The target is UPF0235 protein SBA1_100048.

Target sequence: MALIRETAEGVTFPVRVHPRARKNAVTGALGDALKVSLTAPPLEGRANQACIEFFAQLLRVPRSSVTIASGQTSRNKVLCVAGVTAQYVRDRLQA
Starting binder sequence: HHHMTPEQRRRKRRRLRIIRIRQRILDRVLKRVARSGLSKREKRRINKALQRVGDRLDEIEDELDEDDPDKDKRLDRLAAIIARLIKAVQ

Structure prediction before any mutation:
Amino acid sequence: MALIRETAEGVTFPVRVHPRARKNAVTGALGDALKVSLTAPPLEGRANQACIEFFAQLLRVPRSSVTIASGQTSRNKVLCVAGVTAQYVRDRLQA
Amino acid sequence: HHHMTPEQRRRKRRRLRIIRIRQRILDRVLKRVARSGLSKREKRRINKALQRVGDRLDEIEDELDEDDPDKDKRLDRLAAIIARLIKAVQ
Repeated sequence: MALIRETAEGVTFPVRVHPRARKNAVTGALGDALKVSLTAPPLEGRANQACIEFFAQLLRVPRSSVTIASGQTSRNKVLCVAGVTAQYVRDRLQA
Repeated sequence: HHHMTPEQRRRKRRRLRIIRIRQRILDRVLKRVARSGLSKREKRRINKALQRVGDRLDEIEDELDEDDPDKDKRLDRLAAIIARLIKAVQ
């Protein structure tokens, strides 16, 4: 299971993004990271925007609550989600 | 997964550490581009180049279980590109 850490503002968790996939999905774990496939190409921040949108919809939070804390140009990213608990995120990922 | 010698594991860890440092540098350069007075066209050009460097770093990371000294040359070339991109936003 991915490592979900609570912060003062919400949670952070590492993800490994696979762009140009057939569909947007959580596909498993890779070490501490959540494996995520996205249909978007990696160009001009499209994968970043798709990642933000995907998790906003999955976690049922506003898009503005989801940011990429690090790894803007890497497939290995850390996401930050404001205003939620780690348990909320775990519950949504298991649904 | 191949059995790695202690020396091969040490080189892998060093290369991964370099990759992580450079990824953090790319994040900082992206922020500086966003704050800069550069034109939209110049920002787009630099951001594309930053993304290409990020892609090359990801490729090297995917190959780290292969102990190939060519990776060090590839990392050196990327460092030179990063230095030029930093200068472009000064």

Every structure and every binding effect described here was computed, and none has been measured in a laboratory.

### Step 1: glutamate at position 58

What happens when glutamate takes the place of the binder's Asp58, in helix 2? The substitution is predicted to be very harmful next to the template, which is the best design so far and here the starting design. The template stays as it is. Asp58 forms a salt bridge with the target's Arg75, hydrogen-bonds to Ser74 and to the backbone of Arg75, and adds a hydrogen bond from its own backbone to Arg75. With glutamate, the model finds no reliable placement for the binder. The charge is unchanged, so the extra length is the likely problem.

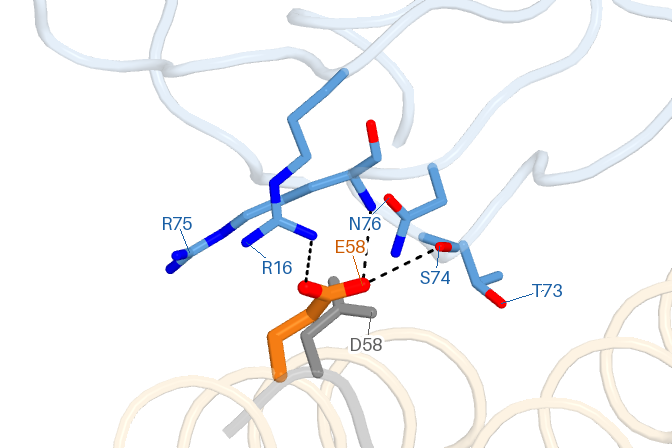
Glutamate (orange) in place of the binder's Asp58 (gray), with the target's Arg16, Thr73, Ser74, Arg75 and Asn76 in blue. These views use one predicted model apiece and draw its polar contacts as dashes; the text counts only contacts that most of the models share.

### Step 2: asparagine at position 62

Further along helix 2, does the binder's Asp62 need its charge, or will asparagine do? The predicted effect of asparagine is negative, and the template is kept. Asp62 forms salt bridges with the target's Arg16 and Arg75. Asparagine is close in size but neutral, so it cannot form them, and the modelled complex loses its well-defined arrangement. Loss of charge beside two arginines probably accounts for the drop.

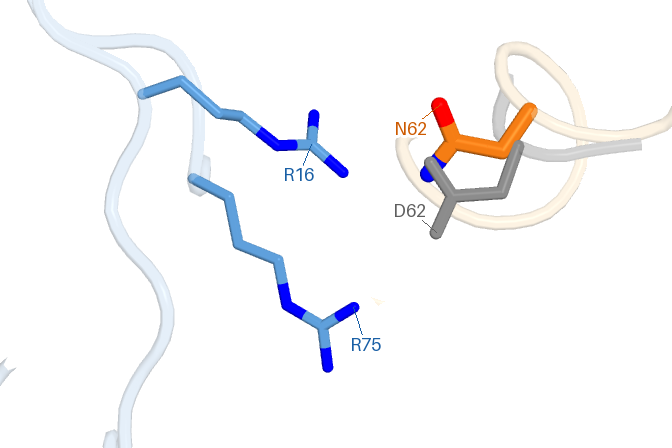
Asparagine in place of the binder's Asp62, with the target's Arg16 and Arg75.

### Step 3: valine at position 20

In helix 1, what does valine do in place of the binder's Arg20? It is predicted to be harmless: expected binding is about the same, and the template does not change. Arg20 only grazes the target's Asn76, and valine has no lasting contact at all. Elsewhere, the binder's Leu30 now also rests against Thr73. A side chain that contributes so little can probably be shortened at little cost.

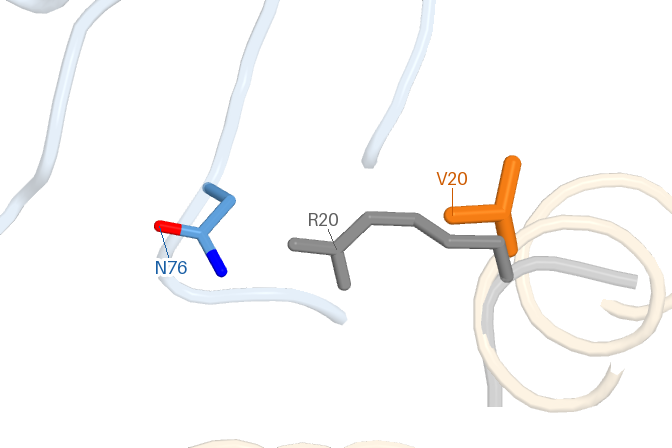
Valine in place of the binder's Arg20, with the target's Asn76.

### Step 4: asparagine at 26 with serine at 61

Can the binder take asparagine in place of Leu26, in helix 1, together with serine in place of Glu61, in helix 2? Predicted affinity falls a long way, and the template stands. Leu26 has only a marginal contact with the target's Thr73, while Glu61 hydrogen-bonds to Asn76. With both substitutions the binder has no dependable position on the target. One swaps a greasy side chain for a polar one and the other removes a charge, but since they were made together, the blame cannot be divided.

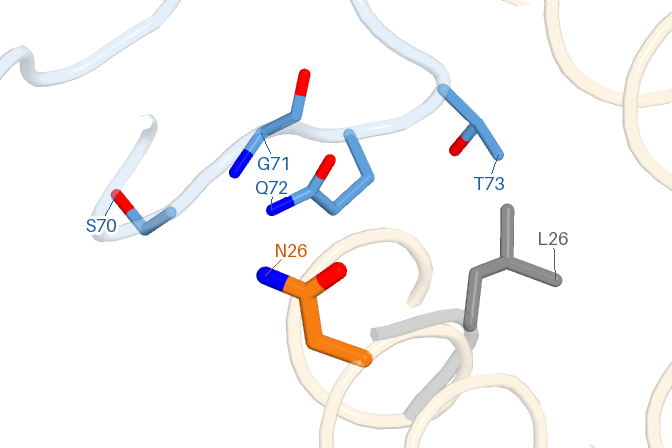
Asparagine in place of the binder's Leu26, laid onto the earlier pose, with the target's Ser70, Gly71, Gln72 and Thr73.

### Step 5: leucine at position 23

Would the binder's Gln23, in helix 1, be better as leucine? The variant is expected to be a much weaker binder, so the template is carried forward unchanged. Gln23 hydrogen-bonds to the target's Ser74. Leucine is of similar size but cannot hydrogen-bond through its side chain, and the predicted complex becomes uncertain. Losing a polar partner for a polar serine is a plausible cause.

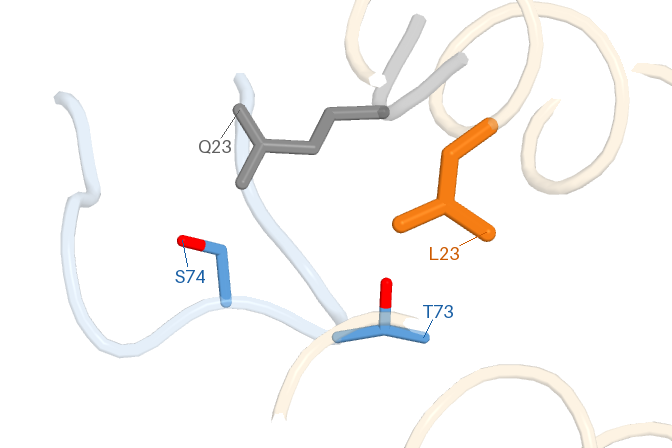
Leucine in place of the binder's Gln23, laid onto the earlier pose, with the target's Thr73 and Ser74.

### Step 6: leucine at 20 with glutamate at 58

If leucine replaces the binder's Arg20 while glutamate replaces Asp58, how does the pair fare? Badly: the predicted effect is strongly negative, and the template remains. Arg20 has only its faint touch on the target's Asn76, whereas Asp58 holds Ser74 and Arg75. The model again fails to place the binder convincingly. Glutamate at 58 did similar harm alone in step 1, so it may well be responsible here too, though leucine at 20 was not tested by itself.

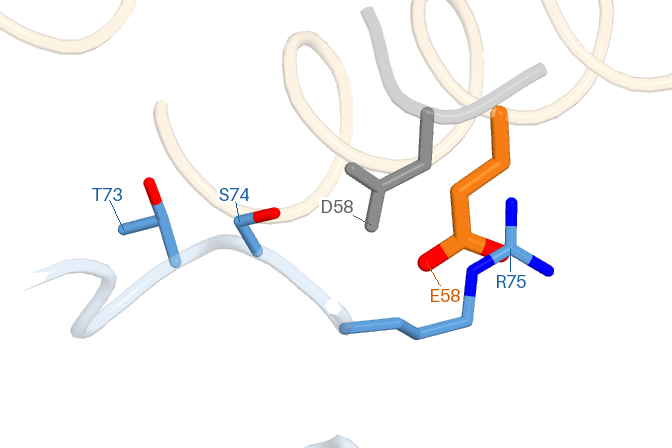
Glutamate in place of the binder's Asp58, laid onto the earlier pose, with the target's Thr73, Ser74 and Arg75.

### Step 7: proline at position 51

What does proline do in place of the binder's Gln51, in helix 2? It is predicted to be severely harmful, and the template is retained. The side chain of Gln51 hydrogen-bonds to the backbone of the target's Thr73 and lies against that residue. Proline cannot make that bond, and it tends to disrupt helices. Either fault could explain why no trustworthy binding arrangement emerges.

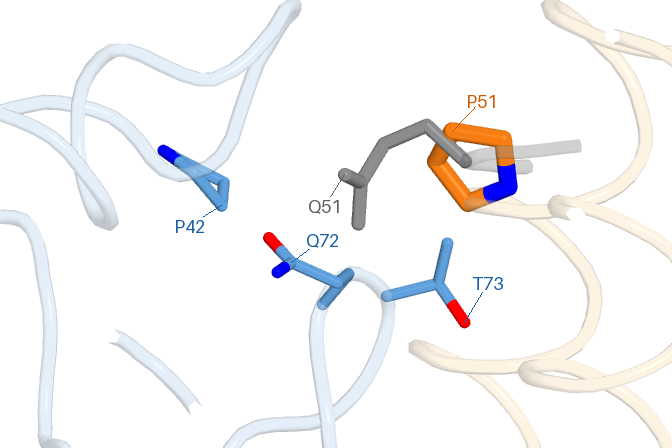
Proline in place of the binder's Gln51, with the target's Pro42, Gln72 and Thr73.

### Step 8: proline at position 58

And proline in place of the binder's Asp58? Predicted affinity falls sharply, leaving the template in place. Asp58 uses both its charged side chain and its backbone to hold the target's Arg75, and it also bonds to Ser74. Proline has no charge and no backbone hydrogen to give, besides being a poor fit for a helix. The computed complex no longer has a settled form, as might be expected when so much is removed at once.

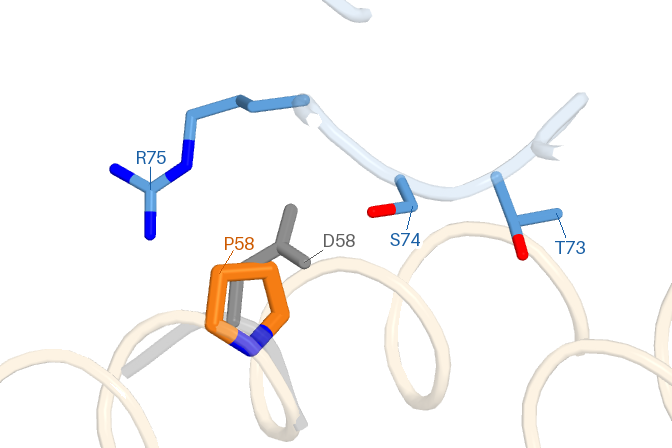
Proline in place of the binder's Asp58, laid onto the earlier pose, with the target's Thr73, Ser74 and Arg75.

### Step 9: aspartate at position 59

Does it matter if the binder's Glu59, in helix 2, is shortened to aspartate? Yes: the substitution is predicted to be helpful, and the variant becomes the new template. Glu59 hardly meets the target's Arg75, but Asp59 forms a salt bridge with it. The neighbouring Asp58 gives up its backbone hydrogen bond to the same arginine. The shorter acid seems to suit the spacing here, and the new charge pairing probably outweighs the lost bond.

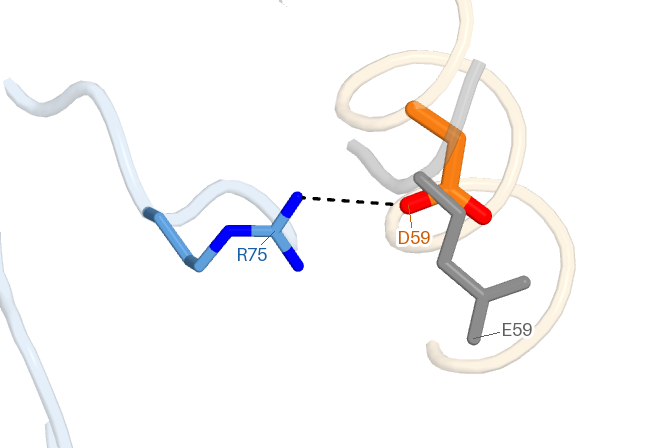
Aspartate in place of the binder's Glu59, with the target's Arg75.

### Step 10: histidine at position 23

Position 23 comes up again: what if histidine replaces the binder's Gln23? The variant is expected to be a stronger binder and is the next template. The hydrogen bond from Gln23 to the target's Ser74 disappears, and His23 rests against that serine instead. A ring that is both aromatic and polar may suit this spot, although one contact exchanged for another does not fully explain the gain.

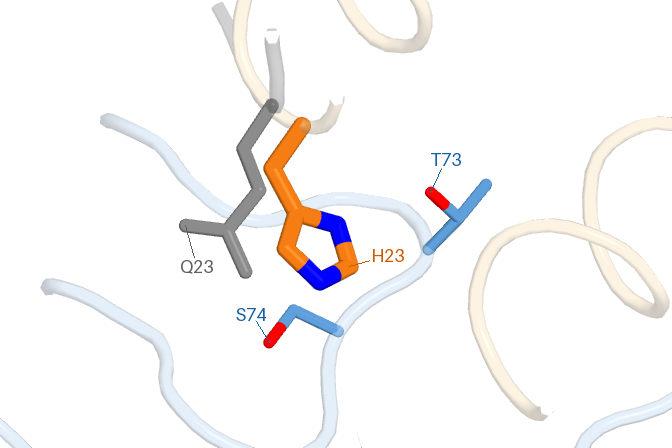
Histidine in place of the binder's Gln23, with the target's Thr73 and Ser74.

### Step 11: phenylalanine at position 26

Is there room for phenylalanine in place of the binder's Leu26? Apparently not: the predicted effect is strongly negative, and the template holds. Leu26 sits at the edge of contact with the target's Thr73. With phenylalanine the model cannot commit to a binding arrangement. Both side chains are greasy, so the larger bulk of the ring is the likelier culprit.

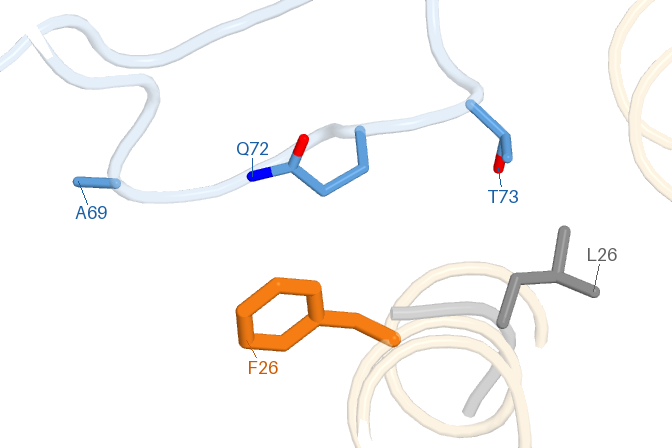
Phenylalanine in place of the binder's Leu26, laid onto the earlier pose, with the target's Ala69, Gln72 and Thr73.

### Step 12: glutamine at position 30

Can the binder's Leu30, in helix 1, become polar glutamine? It is predicted to be harmful, so the template is not replaced. Leu30 lies against the target's Gln72 and Thr73; Gln30 keeps the contact with Gln72 but loses Thr73. Glutamine is about as large as leucine but less greasy, which may make it a poorer partner for this patch.

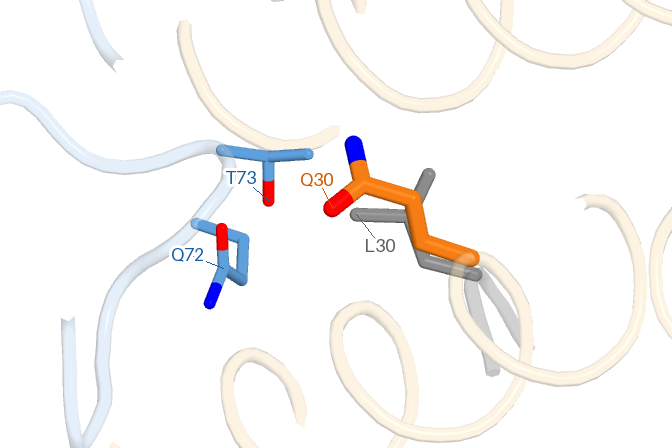
Glutamine in place of the binder's Leu30, with the target's Gln72 and Thr73.

### Step 13: serine at position 27

How much rests on the binder's Asp27, in helix 1, if serine takes its place? A great deal, it seems: the variant is expected to be a far weaker binder, and the template continues. The side chain of Asp27 hydrogen-bonds to the backbone of the target's Gly71 and Gln72 and also lies against Gln72. Serine can hydrogen-bond too, but it is shorter and uncharged. It probably cannot reach as well, and the modelled interface loses its definition.

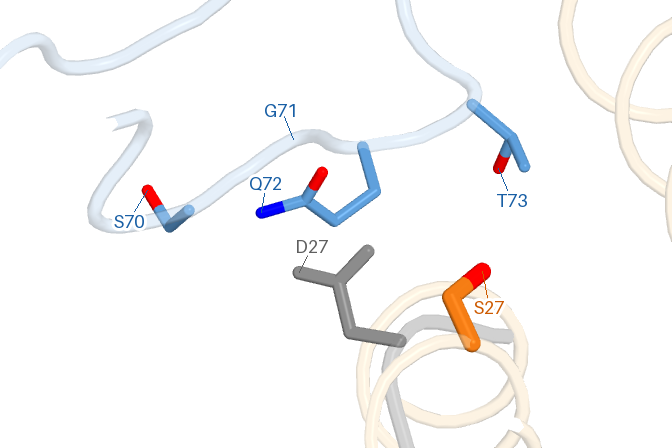
Serine in place of the binder's Asp27, laid onto the earlier pose, with the target's Ser70, Gly71, Gln72 and Thr73.

### Step 14: leucine at position 51

What if the binder's Gln51 is made greasy, as leucine? Predicted affinity is essentially unchanged, so the template stays. The hydrogen bond to the backbone of the target's Thr73 is lost, but Leu51 touches Glu44 as well as Thr73. His23 gains hydrogen bonds to Thr73, and Leu26 now meets it too. Against that, Asp27 loses its bond to the backbone of Gln72, Leu30 its contact with Gln72, and Asp58 its bond to Ser74. Gains and losses appear to cancel.

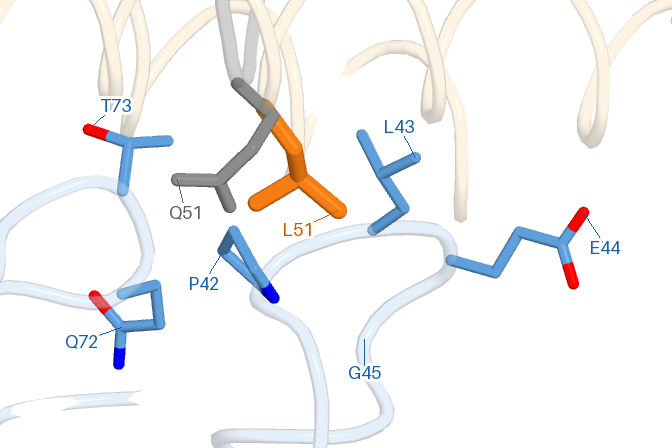
Leucine in place of the binder's Gln51, with the target's Pro42, Leu43, Glu44, Gly45, Gln72 and Thr73.

### Step 15: isoleucine at 26 with phenylalanine at 51

Now isoleucine replaces the binder's Leu26 while phenylalanine replaces Gln51: does the pair help? The predicted effect is positive, and this design becomes the template. Ile26 rests against the target's Thr73, which Leu26 scarcely reached. Phe51 covers Glu44, Gly45 and Thr73, in exchange for the hydrogen bond Gln51 made to the backbone of Thr73. His23 and Asp27 gain hydrogen bonds to Thr73, while Asp27 loses the backbone of Gly71 and Asp58 loses Ser74. Wider greasy contact around Thr73 is a reasonable explanation, but the shares of the two substitutions cannot be separated.

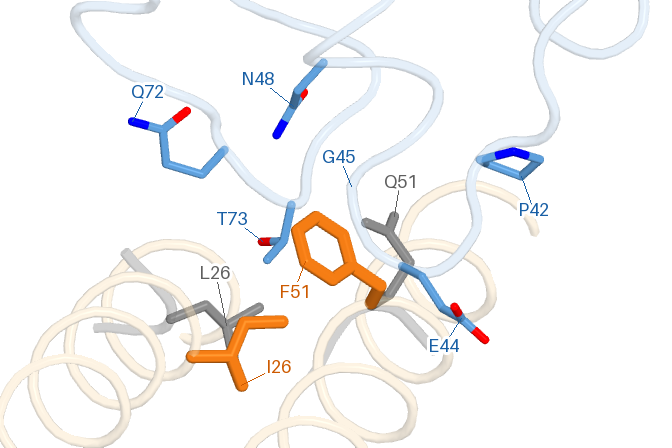
Phenylalanine in place of the binder's Gln51 and isoleucine in place of Leu26, with the target's Pro42, Glu44, Gly45, Asn48, Gln72 and Thr73.

### Step 16: leucine at 23 with tyrosine at 51

What follows from leucine in place of the binder's His23, joined by tyrosine in place of Phe51? Predicted affinity falls heavily, and the template is untouched. Leu23 still lies against the target's Ser74 but loses the hydrogen bond His23 made to Thr73. Tyr51 keeps the contacts of Phe51. Asp27 and Asp58 gain hydrogen bonds, to the backbone of Gly71 and to Ser74, while the backbone of Asp55 lets go of Arg75. The lost bonds may matter, but they hardly account for so large a fall.

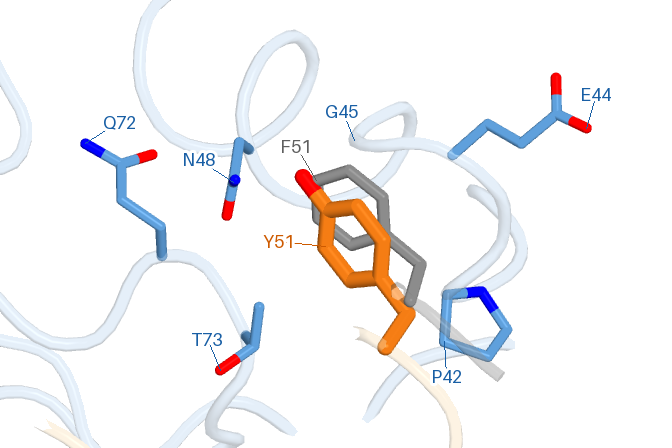
Tyrosine in place of the binder's Phe51, with the target's Pro42, Glu44, Gly45, Asn48, Gln72 and Thr73.

### Step 17: lysine at 20 with isoleucine at 23

Does the binder accept lysine in place of Arg20 along with isoleucine in place of His23? The pair is predicted to be harmful, and the template is kept. Lys20 skims the target's Asn76 just as Arg20 did. Ile23 stays against Ser74 but, being greasy, cannot make the hydrogen bond of His23 to Thr73. Leu30 gains contact with Thr73 and Asp58 a bond to Ser74, while the backbone bond from Asp55 to Arg75 goes. The change at 23 looks the likelier cause, though the pair was not split.

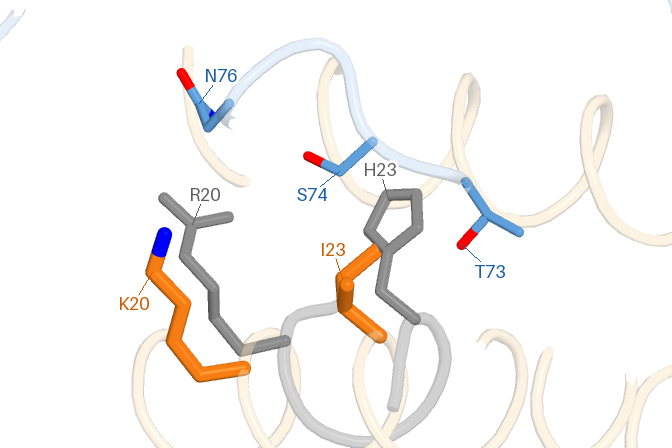
Isoleucine in place of the binder's His23 and lysine in place of Arg20, with the target's Thr73, Ser74 and Asn76.

### Step 18: tyrosine at position 51

Taken alone, is tyrosine a fair exchange for the binder's Phe51? It is expected to be a weaker binder, and the template stands. Tyr51 keeps the contacts with the target's Glu44, Gly45 and Thr73 and adds a hydrogen bond to Asn48. Asp27 also gains a bond to the backbone of Gly71, while the backbone of Asp55 loses its bond to Arg75. On balance these contacts do not explain the decline; the added polar group may simply be unwelcome there.

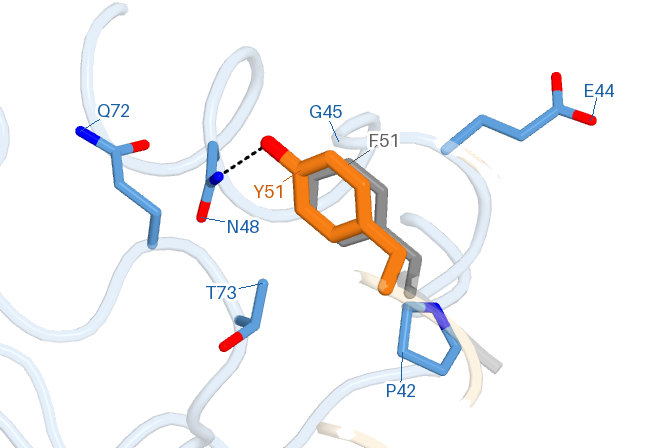
Tyrosine in place of the binder's Phe51, with the target's Pro42, Glu44, Gly45, Asn48, Gln72 and Thr73.

### What this target wants from a binder

The best design overall is the one from step 15, carrying His23, Ile26, Phe51 and Asp59. It is predicted to bind far more strongly than the starting design.

Final binder sequence: HHHMTPEQRRRKRRRLRIIRIRHRIIDRVLKRVARSGLSKREKRRINKALFRVGDRLDDIEDELDEDDPDKDKRLDRLAAIIARLIKAVQ

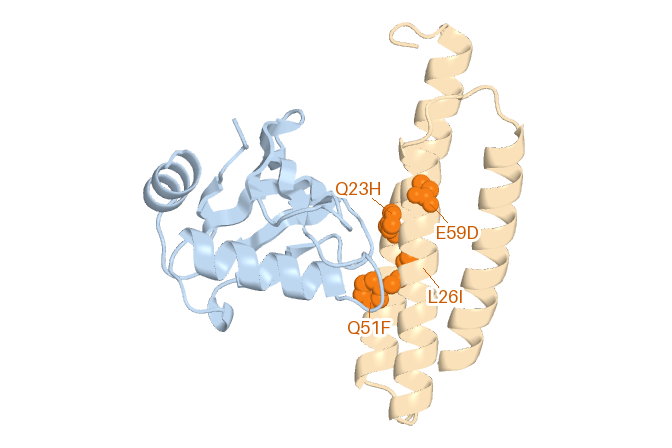
The whole final complex, with the target in pale blue, the binder in pale orange, and the side chains that differ from the start as orange spheres.

The predictions favor acids on helix 2 facing the target's arginines. Position 58 wants aspartate specifically: glutamate and proline both fail there. Aspartate also beats glutamate at 59, and at 62 the charge matters, since neutral asparagine does worse. Asp55 also pairs with Arg75 in the final model, but was never varied.

On helix 1, Asp27 holds the backbone of the target's loop around Gln72 and Thr73, and serine is no substitute. Position 23 favors a side chain that is polar as well as able to lie against Ser74: histidine improves on glutamine, while leucine and isoleucine do poorly, though in the later template they were tried only alongside other changes. Leucine is preferred to glutamine at 30.

Around Thr73, position 51 favors a greasy aromatic. Phenylalanine, tested only together with isoleucine at 26, does better than tyrosine; leucine merely equals glutamine, and proline is to be avoided. Position 26 seems to want a greasy side chain of moderate size, as phenylalanine is too much and asparagine failed in company with serine at 61. Position 20 matters little, at least when valine replaces arginine.